# A nanobody interface on a Gp49-like protein

The surface covered by the starting nanobody (VHH) centred on a helix near the target's C-terminus, where exposed leucines lay beside a histidine and a lysine, and extended onto an N-terminal loop. The target was a phage-derived Gp49-like protein from Streptosporangiaceae.

Target sequence: MSCIAPHVAPLQATHERLTWLKPRDDDRYRLVGWTCDCRAVVYELRSSGGAFFVHRIVQGRPRTIPETGRTRAAEAHKLWLAILLGQAR

Starting binder: QLQLVESGGGLVQAGGSLRLSCTASGSLYIQGWFRQGPGKEREFVAVILVSDGTTYYVDSVKGRFTISRDNAKNTLYLQMNSLKSEDTAVYYCAASPGEYIFFLDYWGKGTRVTVSS

This is the structural model for those sequences.
């Protein structure tokens, strides 16, 4: 299987630790970005009602899908890059 | 189709400096430099978000490398100072044209940098 979605980079020693919150049960959302499902943990960048947030999805366990705080697109783009580039987790 | 052309690679002594350039043929949202050393996997070096100039660096190059853009020329630069032998690699320019999907889907052919001790 060819990986067409990005893999997160190795975590940097100076990375920021993110705050992960309980997910909302009934959110309708659009999927804006995602990481490859070949990894045990998948990250999704989602939007709902103009707000952006990231879910961390642990595959193969009872599903816990915590999420980051809701922000506007500009902050979310920077957070997404930080996660992909090992700068935040 | 987005095309990326790197230049500026070469042979340089440790402690020296080199500047890489990457000219793009279309609109960009994210652009960056990646490198692959002998026998190693490709690794992130530096990325810039075109809209506001936010930059990201891998820890090993912070304070030594600077990523920048000339927006009028649609050209990305990597200023590499205080070069070390461990910086020896093929350097690739990579980019994404779209703000809705943050994939670096477009890649140049690379420019070789050799740092001699």
């Amino acid at each position: 299987m060819s990986c067409i979605a990005p893999h997160v980079a190795p975590l940097q020693a100076t990375h920021e630790r993110l705050t992960w919150l309980k997910p909302r049960d009934d959110d309708r959302y659009r999927l804006v970005g995602w990481t490859c499902d070949c990894r045990a943990v998948v990250y999704e960048l989602r939007s709902s009602g103009g707000a952006f947030f990231v879910h961390r999805i642990v595959q193969g366990r009872p599903r816990t899908i915590p999420e980051t705080g809701r922000t506007r697109a500009a902050e979310a783009h920077k957070l997404w890059l930080a996660i992909l580039l090992g700068q935040a987790r | 189709q987005l095309q990326l052309v790197e230049s500026g690679g070469g042979l340089v002594q440790a402690g020296g400096s080199l500047r890489l350039s990457c000219t793009a043929s279309g609109s960009l949202y994210i652009q960056g430099w990646f490198r692959q050393g002998p026998g190693k996997e490709r690794e992130f070096v530096a990325v810039i978000l075109v809209s506001d100039g936010t930059t990201y660096y891998v820890d090993s190059v912070k304070g030594r490398f600077t990523i920048s853009r000339d927006n009028a020329k649609n050209t990305l630069y990597l200023q590499m100072n205080s070069l070390k032998s461990e910086d020896t690699a093929v350097y690739y320019c990579a980019a994404s044209p779209g703000e809705y999907i943050f994939f670096l889907d477009y890649w140049g052919k690379g420019t070789r940098v050799t740092v001699s001790s």

Numbering is sequential along each chain and follows no antibody scheme. All structures were computed, and every effect came from comparing predicted interfaces, with nothing measured. Each trial was judged against the parent, the best design up to that point.

## CDR2 and the target helix

Trial 1 made the substitution Y56F at the edge of CDR2, where the tyrosine lay against target L81, A82 and L85 and hydrogen-bonded to the backbone of K78. The sequence containing Y56F was predicted to bind about as tightly as the parent and was not kept. Phenylalanine preserved the packing without the hydrogen bond, suggesting that the hydroxyl added little.

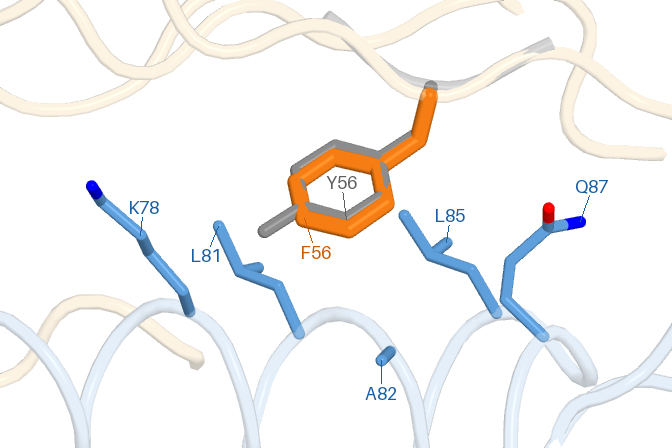
Y56F beside target K78, L81, A82 and L85, with the old side chain gray, the new one orange and target residues blue. The close-ups each come from a single predicted structure, whose polar contacts are dashed; the text follows the consensus of the predictions, so the two can differ.

Trial 2 removed the same ring from the helix with Y56A. The computed outcome was a more stable complex, and this became the parent. Alanine touched only target L85, but the binder shifted: its E41 formed a salt bridge with target R39 and its F44 reached target P6 and L84. These framework contacts probably outweighed the loss of the ring and of several hydrogen bonds from binder D59.

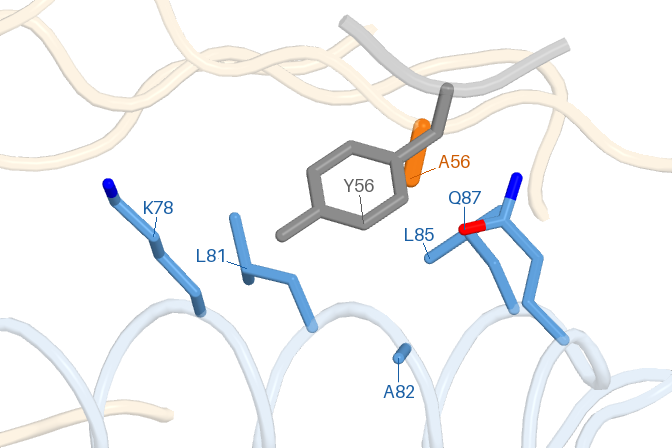
Y56A beside target K78, L81, A82 and L85.

Trial 3, D52P, replaced a CDR2 aspartate that formed a salt bridge with target K78. Modeling suggested that the binder lost much of its affinity. It could not be placed reliably, so either the missing charge or proline's constraint on the loop may have been responsible.

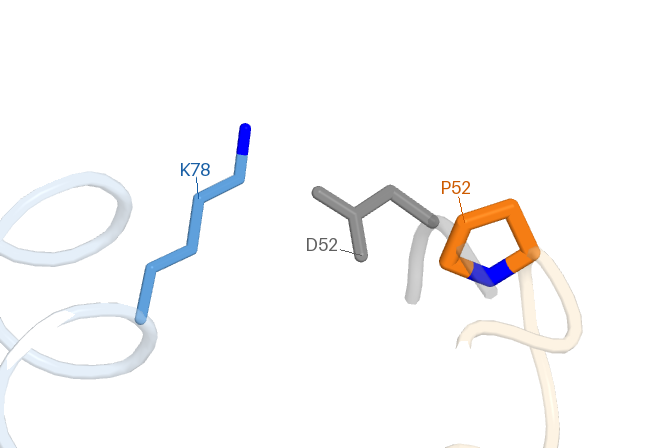
D52P beside target K78.

## CDR3, the target strands and the adjoining helix

Trial 4 made F102H in CDR3, where phenylalanine contacted target V32, L45, H77 and W80 and shared a backbone hydrogen bond with V32. The variant was predicted to gain affinity and was carried forward alongside Y56A. Histidine lay along target V32, G33 and W34, and binder L104 also reached W34. A better fit of the loop along this strand may explain the gain.

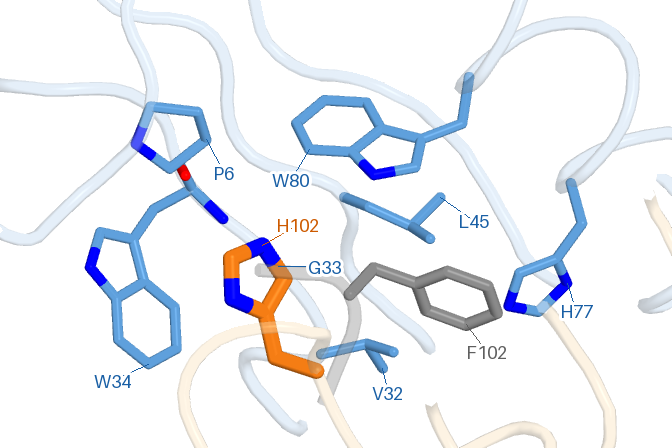
F102H among target V32, G33, W34, H77 and W80.

Trial 5 combined A56T, E99F and H102Y. Binder A56 had touched target L85, E99 had met target A73 and H77, and H102 had followed the target strand. The binder bearing all three was expected to engage far less tightly than the parent. In a shifted pose, T56 only grazed the helix, F99 occupied the target patch of V32, L45, H77 and W80, and Y102 moved to target I4. The new rings may have rearranged CDR3, though no substitution could be blamed individually.

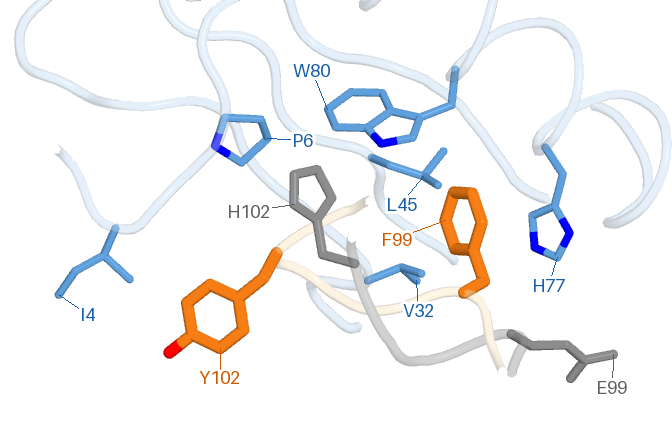
E99F and H102Y near target I4, V32, H77 and W80, with the old binder overlaid on the new pose.

Trial 6, A56Y, restored tyrosine where alanine touched target L85. This sequence bound far more loosely in the prediction. The ring recovered its helix contacts, but the binder moved, separating its Y29, E41 and F44 from target H77, H7 and P6, respectively. With this CDR3, the ring apparently could not be seated without sacrificing other contacts.

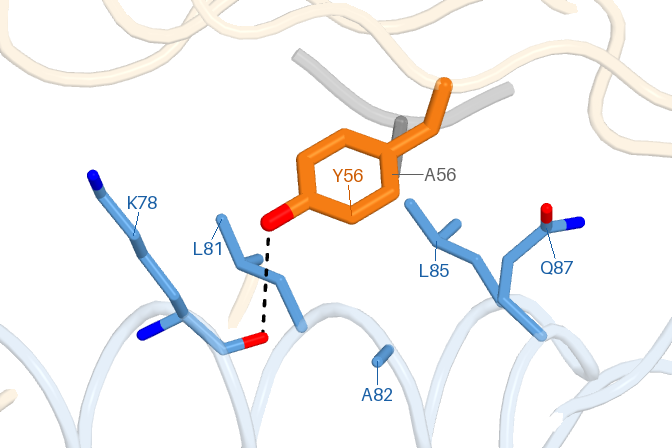
A56Y beside target K78, L81, L85 and Q87.

Trial 7 combined L49D and T54N, both at residues resting on target K78, with L104F, whose leucine touched target I4, A5 and W34. The predicted outcome was a strongly destabilized complex. No dependable pose emerged, leaving the cause unresolved.

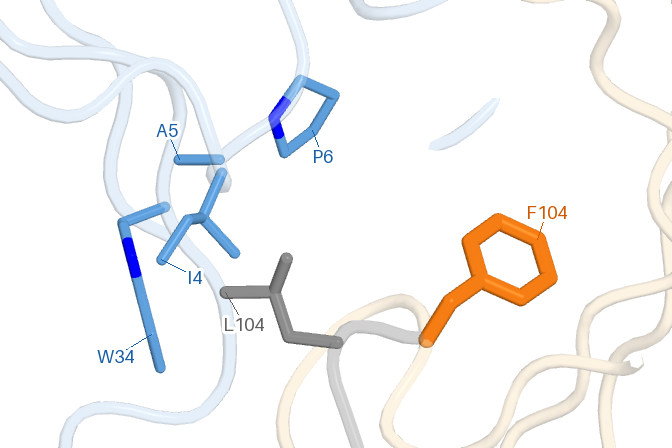
L104F near target I4, A5 and W34, with the variant overlaid on the earlier pose.

Trial 8, I30H, changed a CDR1 residue lying against target H77 and L81. Modeling suggested that the binder retained its affinity, and the parent stayed. Histidine found no lasting partner, and binder Y29 and L49 lost contacts with the helix, so this edge of the interface seemed to contribute little.

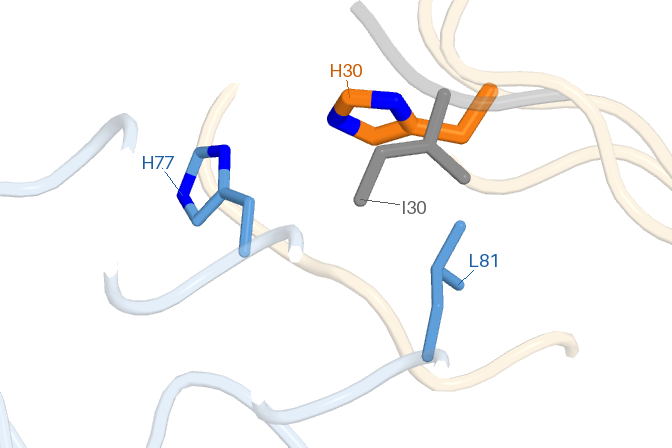
I30H beside target H77 and L81.

Trial 9 joined L49T, A56F and L104V, at positions that touched target K78, L85 and the I4, A5 and W34 group, respectively. The variant was predicted to lose much of its affinity. F56 spread across the helix, but T49 scarcely reached it and V104 disengaged. The binder shifted and lost E41 and F44 contacts, as in trial 6, which made the ring a plausible but unproven cause.

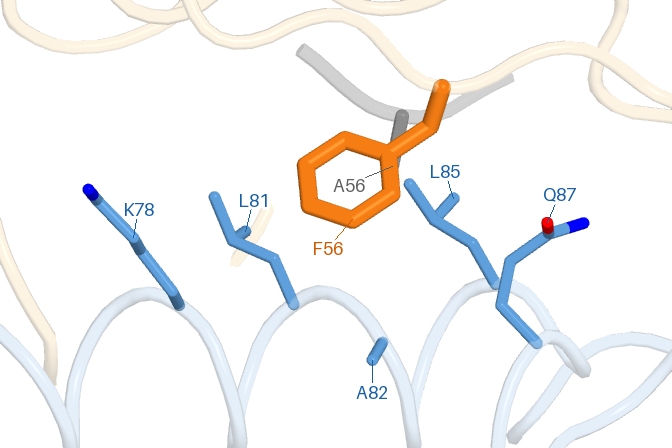
A56F beside target L81, A82, L85 and Q87.

## CDR3 around target R30, W34 and H77

Trial 10, Y100D, replaced a tyrosine packed against target R30 and F52. The binder bearing it was predicted to engage less tightly than the parent. Aspartate formed a salt bridge with R30, which apparently did not repay the loss of aromatic packing.

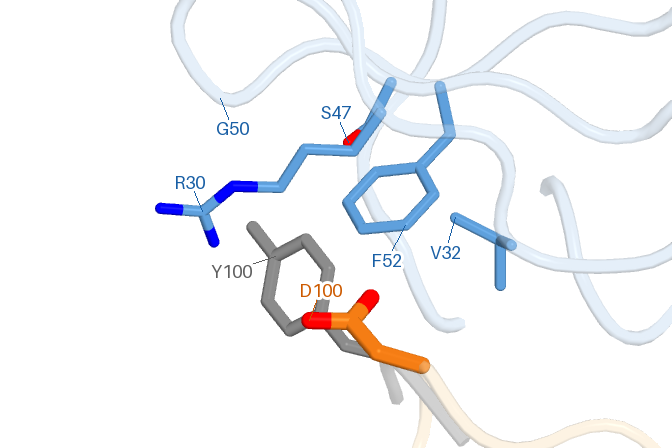
Y100D near target R30, V32 and F52.

Trial 11, F103Q, replaced a ring that rested on target L81. The sequence containing it bound more loosely in the model. Glutamine lay against target W34 and hydrogen-bonded to its backbone, while binder H102 and L104 lost their hold on W34. The new bond probably came at too high a cost in packing.

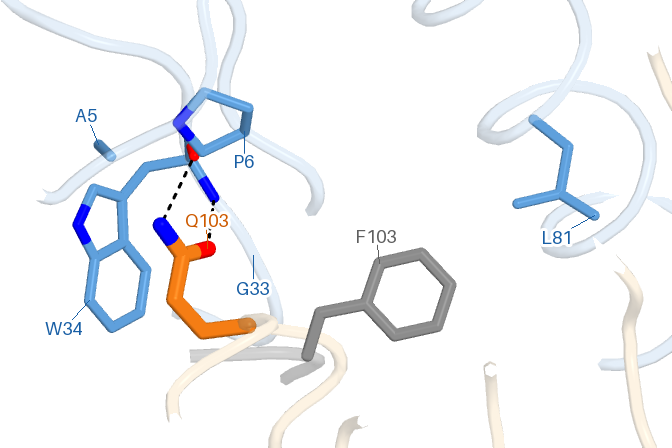
F103Q near target G33, W34 and L81.

Trial 12, E99Q, neutralized a glutamate that touched target A73 and hydrogen-bonded through its backbone to target H77. The computed outcome was a much less stable complex. Glutamine kept that bond, but the pose shifted and binder E41 and F44 lost contacts with target H7, P6 and L84. The charge may have helped set the pose, although the local contacts did not show how.

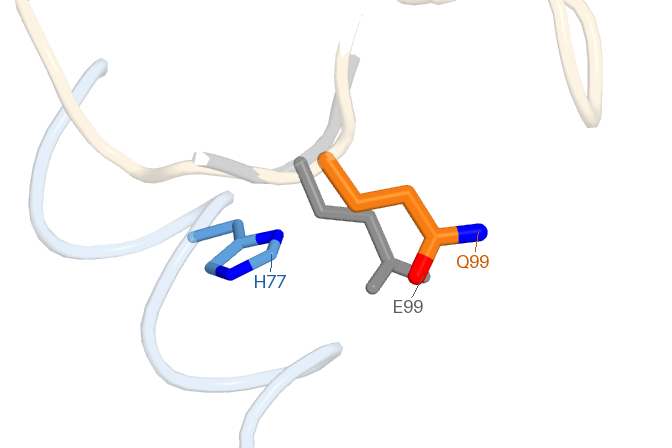
E99Q beside target H77, with the old binder overlaid on the new pose.

Trial 13, Y100K, returned to the tyrosine on target R30 and F52. Modeling suggested a large loss of affinity. Lysine merely brushed target V32. Like aspartate, it gave up the ring, and repulsion from target R30 may have added to the cost.

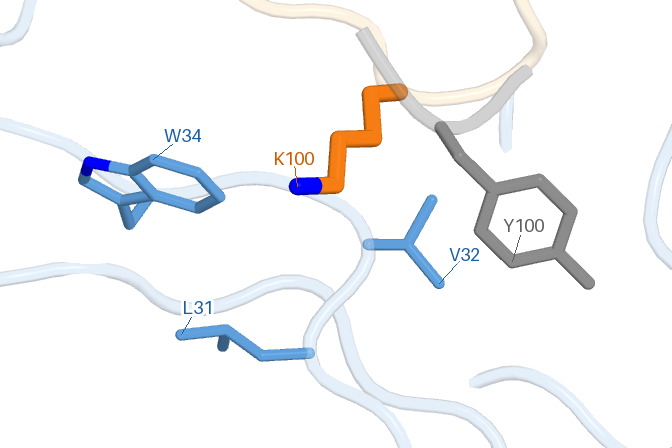
Y100K near target L31, V32 and W34, with the old binder overlaid on the new pose.

Trial 14, F103R, again replaced the ring on target L81. The variant was expected to lose affinity. Arginine settled on target W34 while binder L104 left it, suggesting that, like glutamine, it competed with a neighbour for that surface.

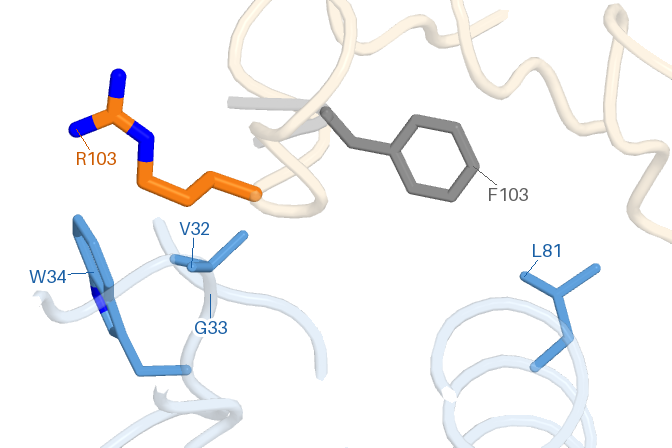
F103R near target G33, W34 and L81.

Trial 15 combined A56L, Y100Q and I101Y. Alanine had touched target L85, tyrosine had covered target R30 and F52, and isoleucine had grazed target V32. This binder was predicted to engage far less tightly than the parent. The pose shifted, L56 met target L81, and neither new CDR3 residue held a contact. Losing the Y100 ring probably contributed, given the single substitutions there.

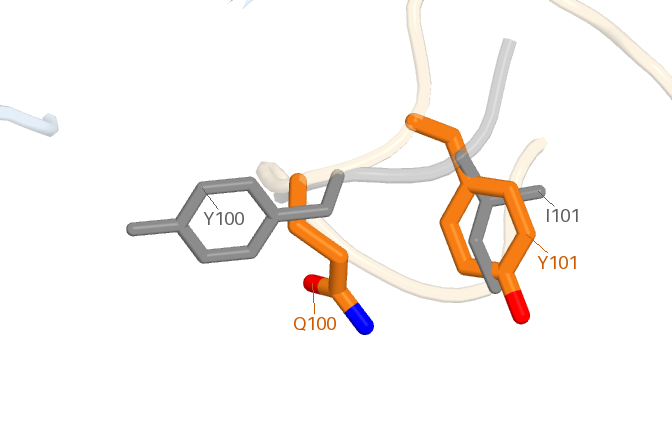
I101Y and Y100Q, with the old binder overlaid on the new pose.

Trial 16, E99N, put a shorter, neutral residue at the position touching target A73 and H77. The sequence was computed to bind far more loosely. Asparagine made no persistent contact, and the binder lost the same framework contacts as with glutamine, again suggesting a role for the charge.

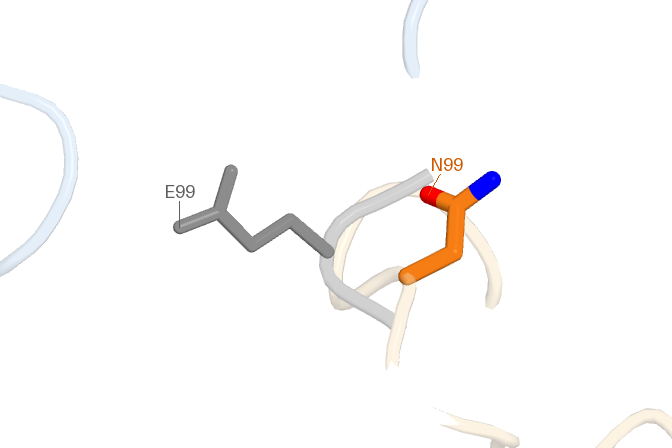
E99N, with the old binder overlaid on the new pose.

## The helix face and the strand edge

Trial 17 combined A56Y, H102L and F103Q. The old residues touched target L85, the V32 to W34 strand and L81, respectively. The predicted outcome was a more stable complex, and all three were carried forward. Y56 covered the target helix from K78 to L85 and reached Q87. L102 packed against target V32, H77 and W80 and paired with the V32 backbone, while Q103 hydrogen-bonded to the backbone of target W34.

A56Y and F103Q had each been unfavorable alone in the same parent, so the effects were not additive. Leucine may have seated CDR3 in a way that let the tyrosine and the framework contacts coexist, but H102L was never tried alone.

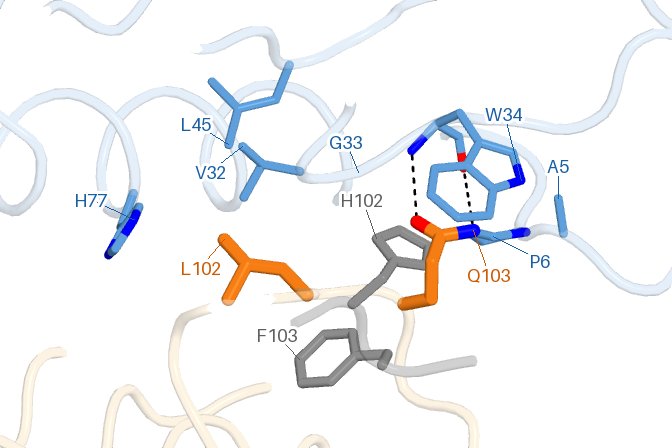
H102L and F103Q near target V32, G33, W34 and H77.

Trial 18, L49V, shortened a CDR2 side chain lying on target K78 and L81. Modeling suggested that the binder retained its affinity, and the substitution was not kept. Valine only skimmed L81, implying that close packing here was dispensable.

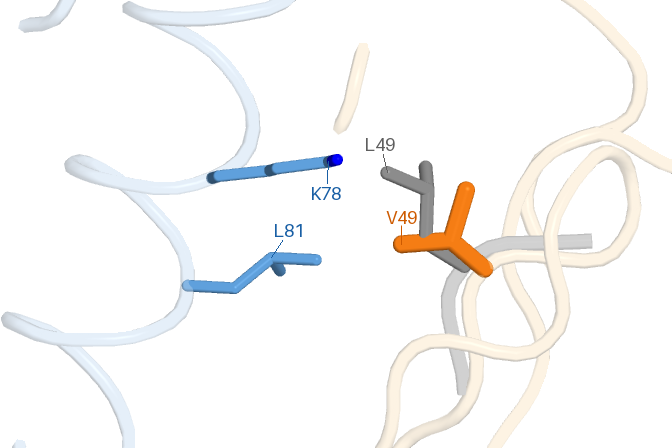
L49V beside target K78 and L81.

## The whole interface

The best design came from trial 17 and was predicted to bind far better than the start. With Y56 restored, it differed from the starting binder only by F102L and F103Q.

Final binder: QLQLVESGGGLVQAGGSLRLSCTASGSLYIQGWFRQGPGKEREFVAVILVSDGTTYYVDSVKGRFTISRDNAKNTLYLQMNSLKSEDTAVYYCAASPGEYILQLDYWGKGTRVTVSS

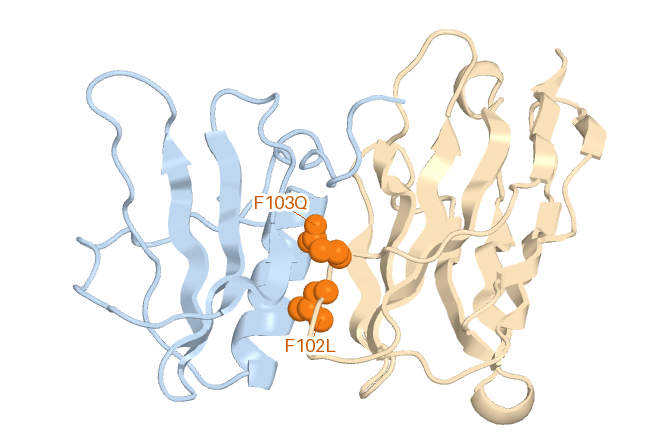
The final complex, with the target pale blue, the binder pale orange and side chains that differ from the start as orange spheres.

The predictions favored a binder that held the target's helix, strand edge and N-terminal loop together. In CDR3, that meant glutamate at 99, an aromatic ring at 100 against target R30, and leucine at 102 paired with glutamine at 103 along target V32 to W34. Binder position 56 depended on that loop: alanine suited H102 with F103, whereas tyrosine fitted with L102 and Q103. Binder D52, opposite target K78, appeared worth keeping, although only proline was tried there. Positions 30 and 49 tolerated histidine and valine, respectively.

The predictions disfavored neutral amides at 99, charged residues at 100, proline at 52, and a polar residue at 103 introduced alone. They also argued for checking the framework after any loop substitution, since every shift that pulled binder E41 from target H7 and binder F44 from target P6 came with a large predicted loss of affinity.